Researcher: The target is a DUF4911 domain-containing protein from Bdellovibrionota: MANPSKSTPMNIPNDPTQSILKWIRLRSEDSAFVYTVLEASEGVCAYSTLEHRPGDRHRDIELIVPIGFISEVDRILADLVTQLEGECYVLPESPESKQNS

The starting nanobody, numbered sequentially along its chain, is: QVQLVESGGGSVQAGGSLRLSCAASGQTLSDYTTGWFRQAPGKEREGVAALSSLVSTTYYADSVKGRFTVSLDNAKNTVYLQMNSLKPEDTALYYCAALLGFRPGVLRPETYDYWGQGTQVTVSA

In silico complex, binder last:
């Protein structure tokens, strides 16, 4: 939902078509599992893998979450963080604003 | 850098209630996971409760479930710990801590980067 530059005004009050953005970071080897979990949620959010550099051991995933599915997506993300043994975590903002170095 | 200041500690008899406050400055807590920890004399610091704004979820140590409630007031950038049905074993120095983002181990002190100075809670029998 939100632009990588921290947040966007996509989060307009009382607009049921509004979406927000969320970001997670996970080990590159866990990405297939995470995609499987997100696909099994049957369209509660869209997602895409963000650009990464050769040799990076992590993958960052951007999720576009409709307002009506925030609670369900939050539950899924909280469970993933628990299941992946400290190797998955939720980022407060787009990691692309930090990858410039 | 977020700075944290706890308040609301004091003395109360067993069965009583207190509400602790942790006011944050420098950064908004909406991007943080916030935890409450306590340390009694001669004991290790232990996690009590935590709240992650990023997944709108709260966590509690078994010893306080049903008695303590953690909450966040975004407008005041303040996290609260409501402590009800207090027992003498709740006597401790209570600390607020913060971590940018959300990671596992939210009740483990080593997970957190920013800490307040603590506020004393004393529960007499």
């Amino acid at each position: 939902m939100a632009n990588p530059s921290k947040s966007t005004p996509m989060n307009i009050p009382n607009d049921p078509t509004q979406s927000i953005l969320k970001w997670i970071r996970l080990r590159s080897e866990d990405s297939a599992f995470v995609y499987t979990v997100l696909e099994a949620s049957e369209g509660v959010c869209a997602y895409s893998t963000l650009e990464h550099r050769p040799g990076d051991r992590h993958r960052d995933i951007e999720l576009i979450v409709p307002i009506g599915f925030i609670s369900e997506v939050d539950r899924i993300l909280a469970d993933l963080v628990t299941q992946l043994e400290g190797e998955c975590y939720v980022l407060p903002e787009s990691p692309e604003s930090k990858q410039n170095s | 850098q977020v700075q944290l200041v706890e308040s609301g500690g004091g003395s109360v008899q067993a069965g009583g209630s207190l509400r602790l406050s942790c006011a944050a400055s420098g950064q908004t807590l909406s991007d943080y996971t916030t935890g409450w920890f306590r340390q009694a004399p001669g004991k290790e610091r232990e996690g009590v409760a935590a709240l992650s704004s990023l997944v709108s979820t709260t966590y509690y140590a078994d010893s306080v479930k049903g008695r303590f409630t953690v909450s966040l007031d975004n407008a005041k950038n303040t996290v609260y710990l409501q402590m009800n049905s207090l027992k003498p074993e709740d006597t401790a120095l209570y600390y607020c801590a913060a971590l940018l983002g959300f990671r596992p181990g939210v009740l483990r002190p080593e997970t957190y980067d920013y800490w307040g100075q603590g506020t004393q809670v004393t529960v007499s029998a």

Modeller: All structures and binding effects here are computed and would need confirming by experiment.

Researcher: The first round swaps the binder's Ser56 to Tyr and Phe102 to Tyr. Where does that stand against the starting baseline?

Modeller: Far behind in predicted binding. Ser56, in CDR2, only grazes the target's Asp74. Phe102, in CDR3, rests against the target's Val81 and Val90 and forms a backbone-to-backbone hydrogen bond with Val90. The variant has no reliable pose, and I can't separate the swaps' effects.

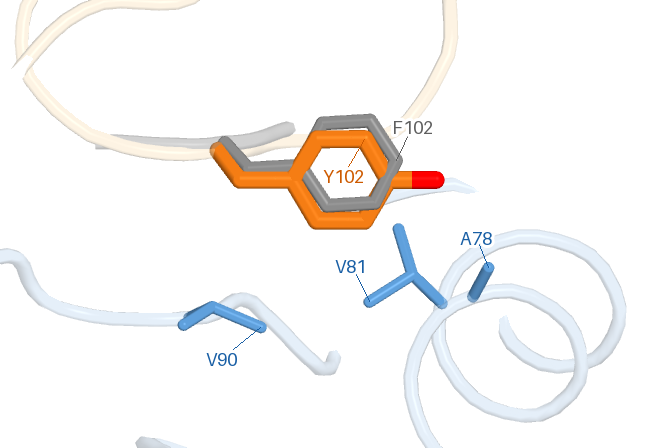
Phe102 to Tyr near the target's Ala78, Val81 and Val90, with the old side chain gray, the new one orange and target residues blue. Here and below, any dashes link polar atoms that lie close in one sampled model; a bond that most other predictions lack is treated as absent in the text.

Researcher: Is Phe102 to Met a tighter or looser binder?

Modeller: Neither; predicted affinity is about the same. Met keeps both valine contacts and the backbone bond, suggesting that this greasy patch needs no aromatic ring. The baseline keeps Phe.

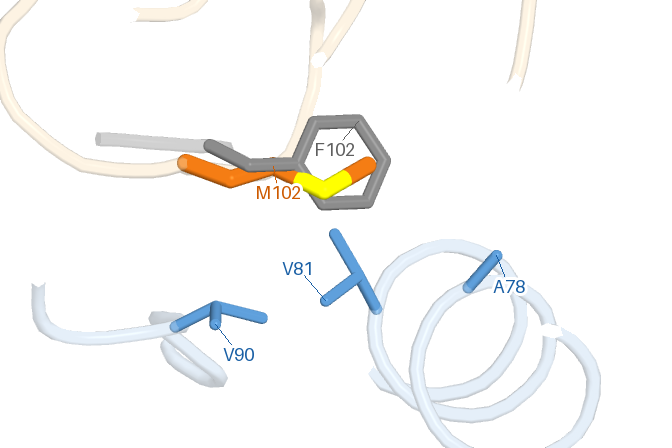
Phe102 to Met beside the target's Ala78, Val81 and Val90.

Researcher: Would Arg103 to Ile hurt binding?

Modeller: Yes, it's predicted to hurt badly. Arg103, in CDR3, lies against the target's Tyr89, and with Ile the binder finds no convincing placement. A long, charged side chain may suit that ring better than a short, branched one.

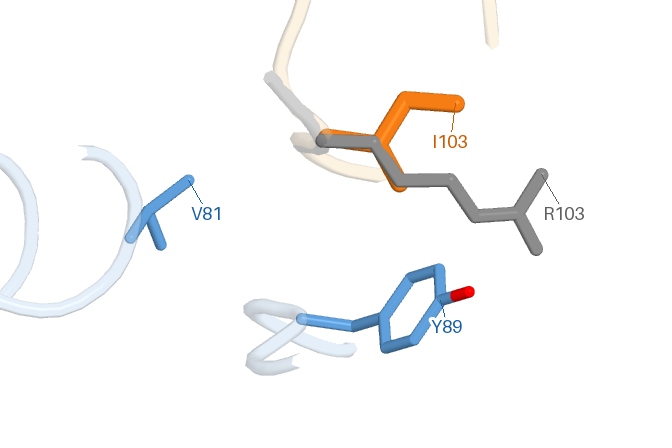
Arg103 to Ile, with the target's Val81 and Tyr89.

Researcher: Following Leu100 to Thr together with Arg103 to Ile, how does the binder compare?

Modeller: It's expected to bind worse. The baseline's Leu100, in CDR3, leans on the target's Pro92, and Arg103 on Tyr89. The variant's pose is uncertain. Ile103 is already unfavorable alone, so this says little about the smaller, more polar Thr100.

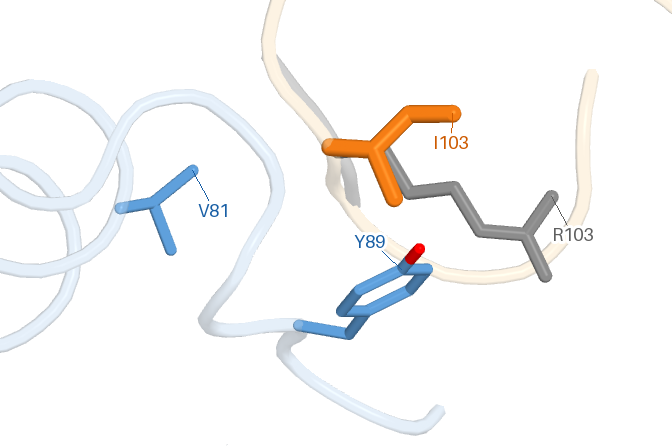
Arg103 to Ile in the double swap, near the target's Val81 and Tyr89.

Researcher: Where does Thr57 to Met stand?

Modeller: Behind the baseline in predicted binding. Thr57, in CDR2, just brushes Ala78 on the target's helix, and the Met variant has no dependable pose. So faint a contact doesn't explain the loss.

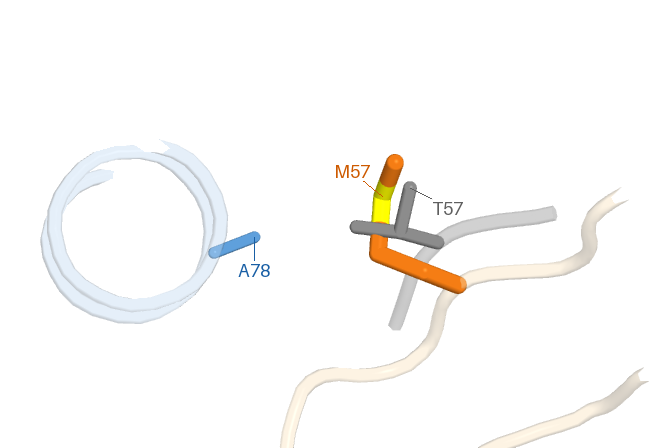
Thr57 to Met near the target's Ala78.

Researcher: Does Tyr59 to Arg make it tighter or looser?

Modeller: Much looser, by prediction. Tyr59, also in CDR2, hardly reaches the target's Ala78, yet Arg leaves the docking unresolved. The ring might support the binder's own structure, but the contacts don't tell us.

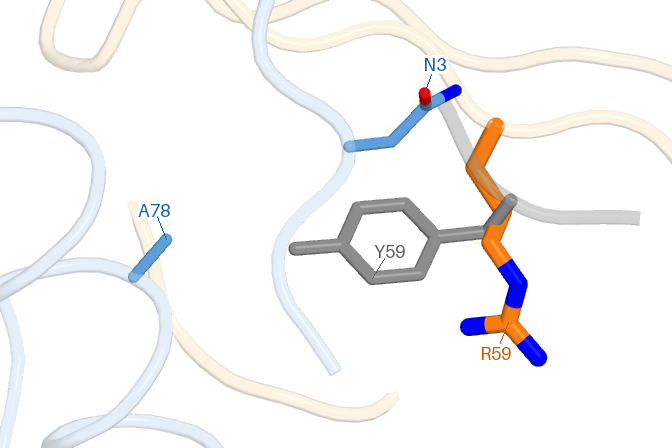
Tyr59 to Arg, with the target's Asn3 and Ala78.

Researcher: Would Asp31 to Tyr plus Leu54 to Phe hurt?

Modeller: Yes, the predicted loss is large. Asp31, in CDR1, touches the target's Pro92. Leu54, in CDR2, nestles against the target's Val90 and Pro92 and makes a backbone hydrogen bond with its Lys22. No trustworthy pose emerges afterward. Two new rings might crowd Pro92, though either could be responsible.

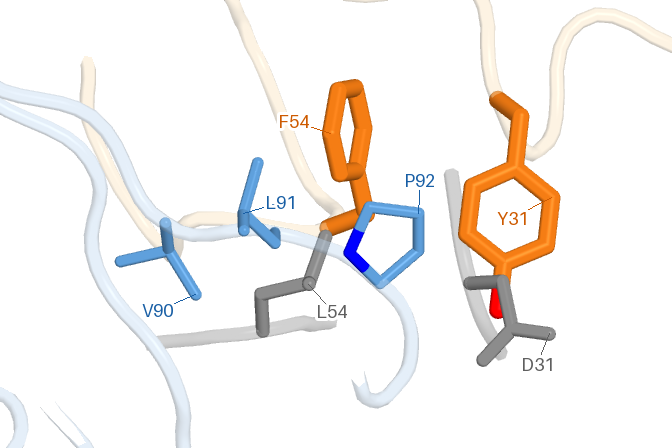
Leu54 to Phe and Asp31 to Tyr around the target's Val90, Leu91 and Pro92.

Researcher: And after Asp31 to Tyr with Arg103 to Ile?

Modeller: Predicted binding is far worse. The original residues meet the target's Pro92 and Tyr89 respectively, while the variant can't be placed reliably. Ile103 alone causes a large drop, so Tyr31's role stays unclear.

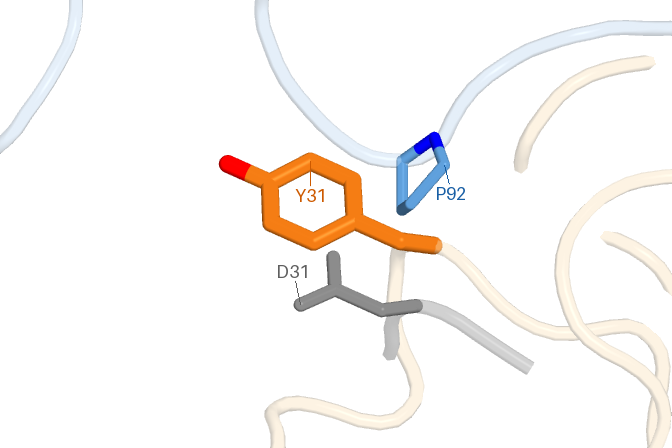
Asp31 to Tyr beside the target's Pro92.

Researcher: Where does Leu100 to Tyr stand?

Modeller: Ahead in predicted binding. Leu offers only nonpolar contact with the target's Pro92. Tyr retains that and adds a hydrogen bond to the target's Glu93. Aromatic rings sit well against proline, and a hydroxyl can pair with a carboxylate, which probably explains the gain. The Tyr100 design becomes the baseline.

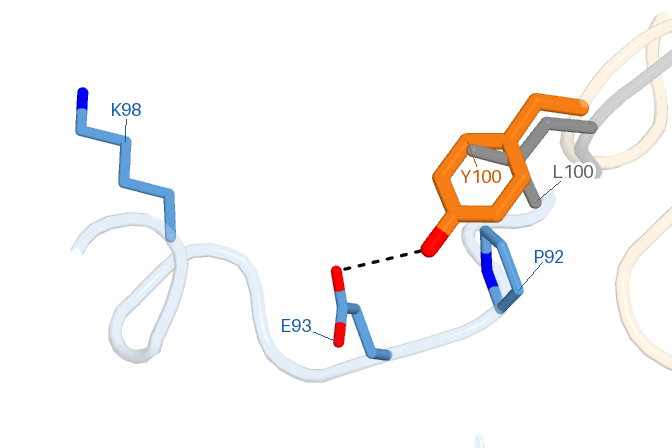
Leu100 to Tyr, with the target's Pro92, Glu93 and Lys98.

Researcher: Against that baseline, is Val55 to Arg with Phe102 to Ile tighter or looser?

Modeller: It's modelled as far looser. Val55, in CDR2, sits against Asp74 and Ala78 on the target's helix, while Phe102 covers Val81 and Val90. The variant has no settled pose. Arg may be too large, or Ile may lack the reach of Phe and Met; neither is tested alone.

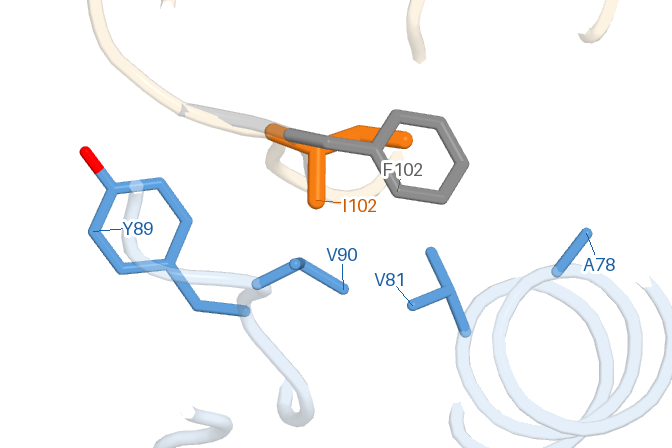
Phe102 to Ile, laid onto the earlier design's pose, with the target's Ala78, Val81, Tyr89 and Val90.

Researcher: Would Leu54 to Tyr hurt?

Modeller: Yes, severely, according to the prediction. Leu54 fits against the target's Val90 and Pro92, with its backbone bonded to Lys22, whereas Tyr yields no credible pose. Together with the earlier Phe54 variant, this suggests little room for a ring.

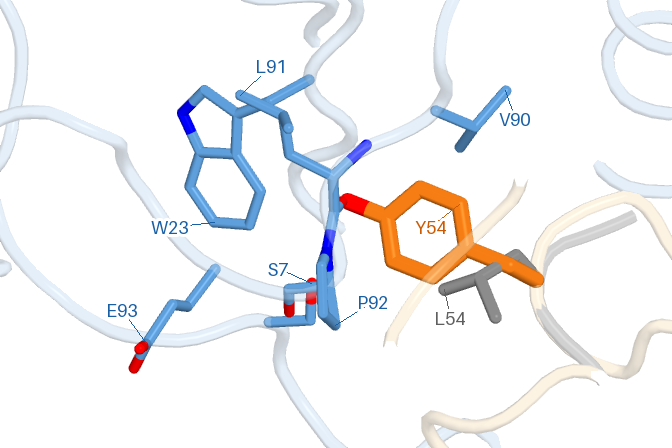
Leu54 to Tyr, laid onto the earlier design's pose, near the target's Trp23, Val90, Leu91 and Pro92.

Researcher: Following Val55 to Tyr and Pro104 to Ala, how does it compare?

Modeller: It's expected to bind far worse. Val55 meets the target's Asp74 and Ala78, and Pro104, in CDR3, meets its Val81, Glu85 and Gly86. The new pose is unreliable. Both variants that enlarge residue 55 fare poorly, hinting at crowding, but each carries a second swap.

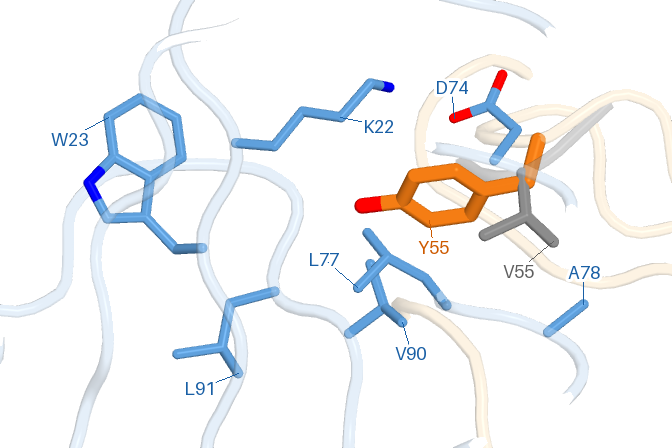
Val55 to Tyr among the target's Lys22, Asp74, Leu77, Ala78 and Val90.

Researcher: Where does Leu99 to Ile stand?

Modeller: About level in predicted binding. Neither side chain at this CDR3 position contacts the target consistently. The binder's Leu54 loses contact with the target's Val90, at no evident cost. Leu99 stays.

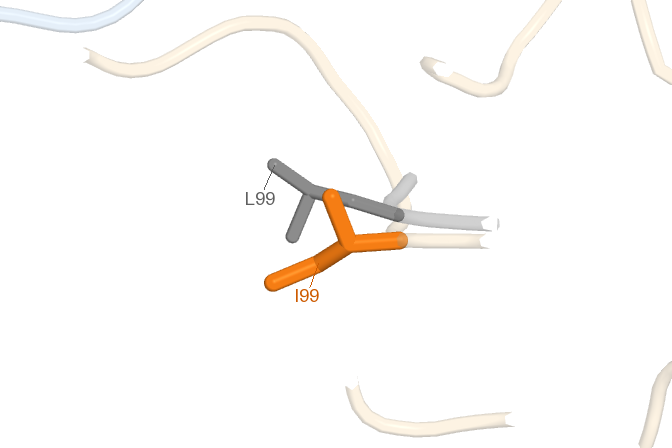
Leu99 to Ile, with no target residue close enough to draw.

Researcher: Is Asp31 to Ile with Gly101 to Phe tighter or looser?

Modeller: Looser, by prediction. Gly101, in CDR3, only skims the target's Val90 and Pro92, while Phe presses against its Tyr89, Leu91 and Pro92. However, Ile31 makes only marginal contact with Pro92, and the binder's Arg103 comes off Tyr89. The ring may displace Arg103, although the swaps aren't separated.

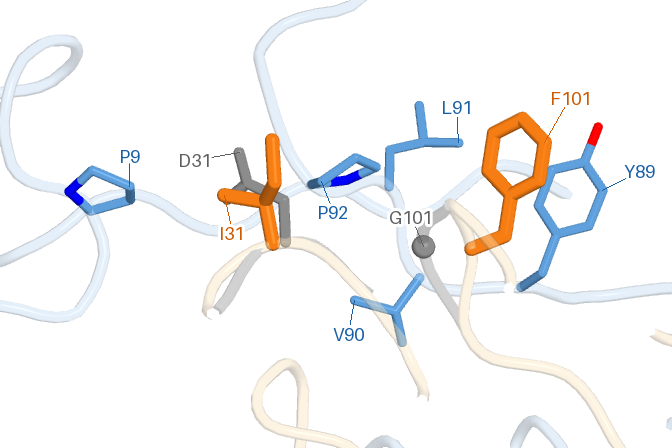
Gly101 to Phe and Asp31 to Ile near the target's Tyr89, Val90, Leu91 and Pro92.

Researcher: Would Thr57 to Lys hurt?

Modeller: Yes, it's predicted to. Like Thr, Lys scarcely touches the target's Ala78, but the binder's Arg103 again loses Tyr89. Since Met also fares worse, Thr's short, branched shape may help hold CDR2 in place.

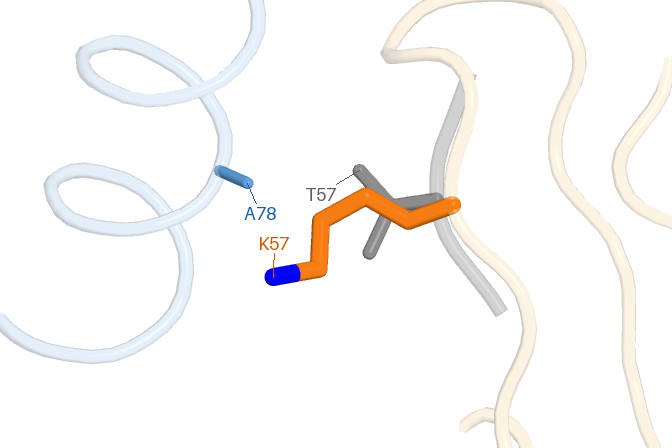
Thr57 to Lys near the target's Ala78.

Researcher: Following Phe102 to Tyr alone, how does the binder compare?

Modeller: Its computed binding is worse. Tyr keeps the contacts with the target's Val81 and Val90, including the backbone bond, but the binder's Val55 loses touch with the target's Asp74. The added hydroxyl may sit poorly in a patch that accepts nonpolar Phe and Met.

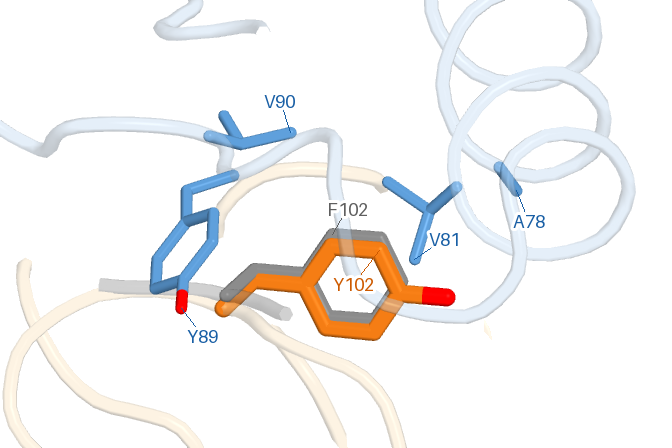
Phe102 to Tyr, with the target's Ala78, Val81, Tyr89 and Val90.

Researcher: Where does Arg103 to Thr stand?

Modeller: Behind in predicted binding. Thr still touches the target's Tyr89, while the binder's Leu54 slips off Val90. That slip also accompanies the neutral Ile99 swap, so it explains little. Considering Ile103 too, I infer that Arg's length or charge matters.

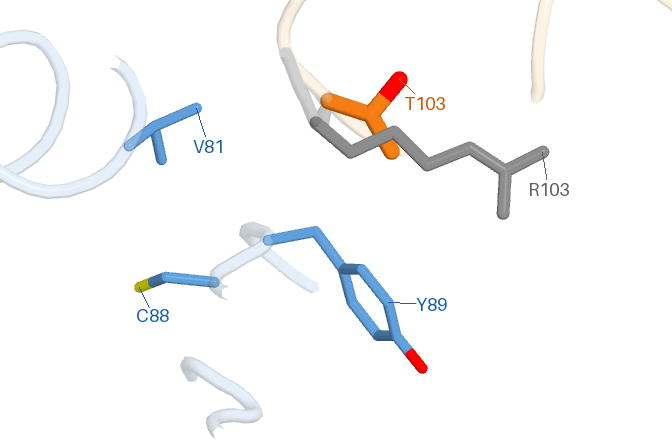
Arg103 to Thr beside the target's Val81, Cys88 and Tyr89.

Researcher: Is Thr34 to Val with Pro104 to Lys tighter or looser?

Modeller: Much tighter, by prediction, so both swaps carry forward. Residue 34, in CDR1, has no steady target contact either way. Pro104 rests on the target's Val81, Glu85 and Gly86. Lys keeps Val81 and hydrogen bonds to the backbone of Leu84 and Glu85, as an amine reaching exposed carbonyls can. The binder's Arg103 also gains a salt bridge with the target's Glu87, while Leu54 leaves Val90. The new polar contacts plausibly help, but Val34 could contribute from within the binder.

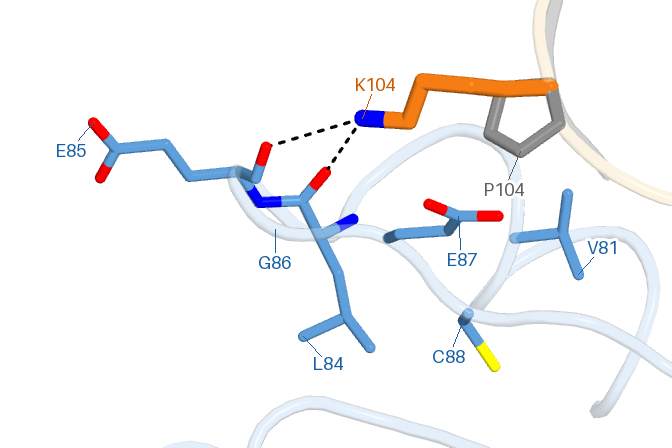
Pro104 to Lys beside the target's Val81, Leu84, Glu85, Gly86 and Glu87.

Researcher: Which design is best overall?

Modeller: That one, carrying Thr34 to Val, Leu100 to Tyr and Pro104 to Lys. It has a confidently modelled interface and is predicted to bind far better than the start: QVQLVESGGGSVQAGGSLRLSCAASGQTLSDYTVGWFRQAPGKEREGVAALSSLVSTTYYADSVKGRFTVSLDNAKNTVYLQMNSLKPEDTALYYCAALYGFRKGVLRPETYDYWGQGTQVTVSA

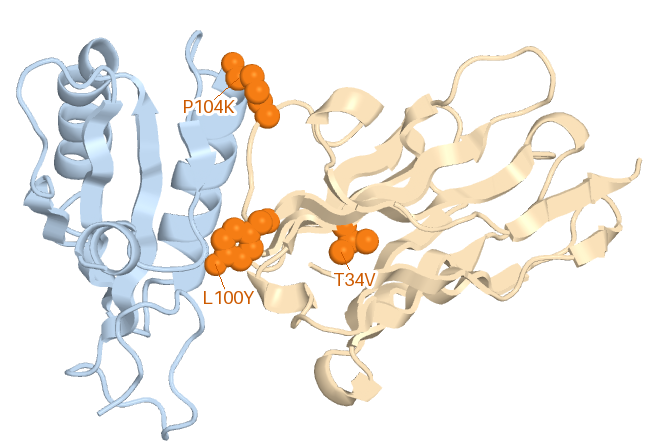
The whole final complex, with the target pale blue, the binder pale orange and side chains that differ from the start as orange spheres.

Researcher: What does this target want from a binder?

Modeller: The predictions favor a nonpolar center with polar contacts around it. In the binder's CDR3, Phe102 covers the target's Val81 and Val90 and pairs with the Val90 backbone; Met does comparably in the starting design. Tyr100 suits the target's Pro92 and Glu93, and its backbone bonds to Tyr89. Long, positive side chains suit 103 and 104, with Arg reaching Tyr89 and Glu87, and Lys the backbone of Leu84 and Glu85, though Lys is only tested alongside Val34.

In CDR2, the predictions favor modest, aliphatic side chains: Leu54 against the target's Pro92, with its backbone bonded to Lys22, and Val55 against Ala78 and Val90. In the final model, the binder's Ser56 also hydrogen bonds to the target's Asp74, and its Asp31 touches Pro92 and forms a salt bridge with Lys6.

They argue against Tyr at binder positions 54 and 102, short, branched residues at 103, Met or Lys at 57, and Arg at 59. Bulky residues at 31, 55, 56 and 101 also look unfavorable, although that evidence comes only from paired swaps.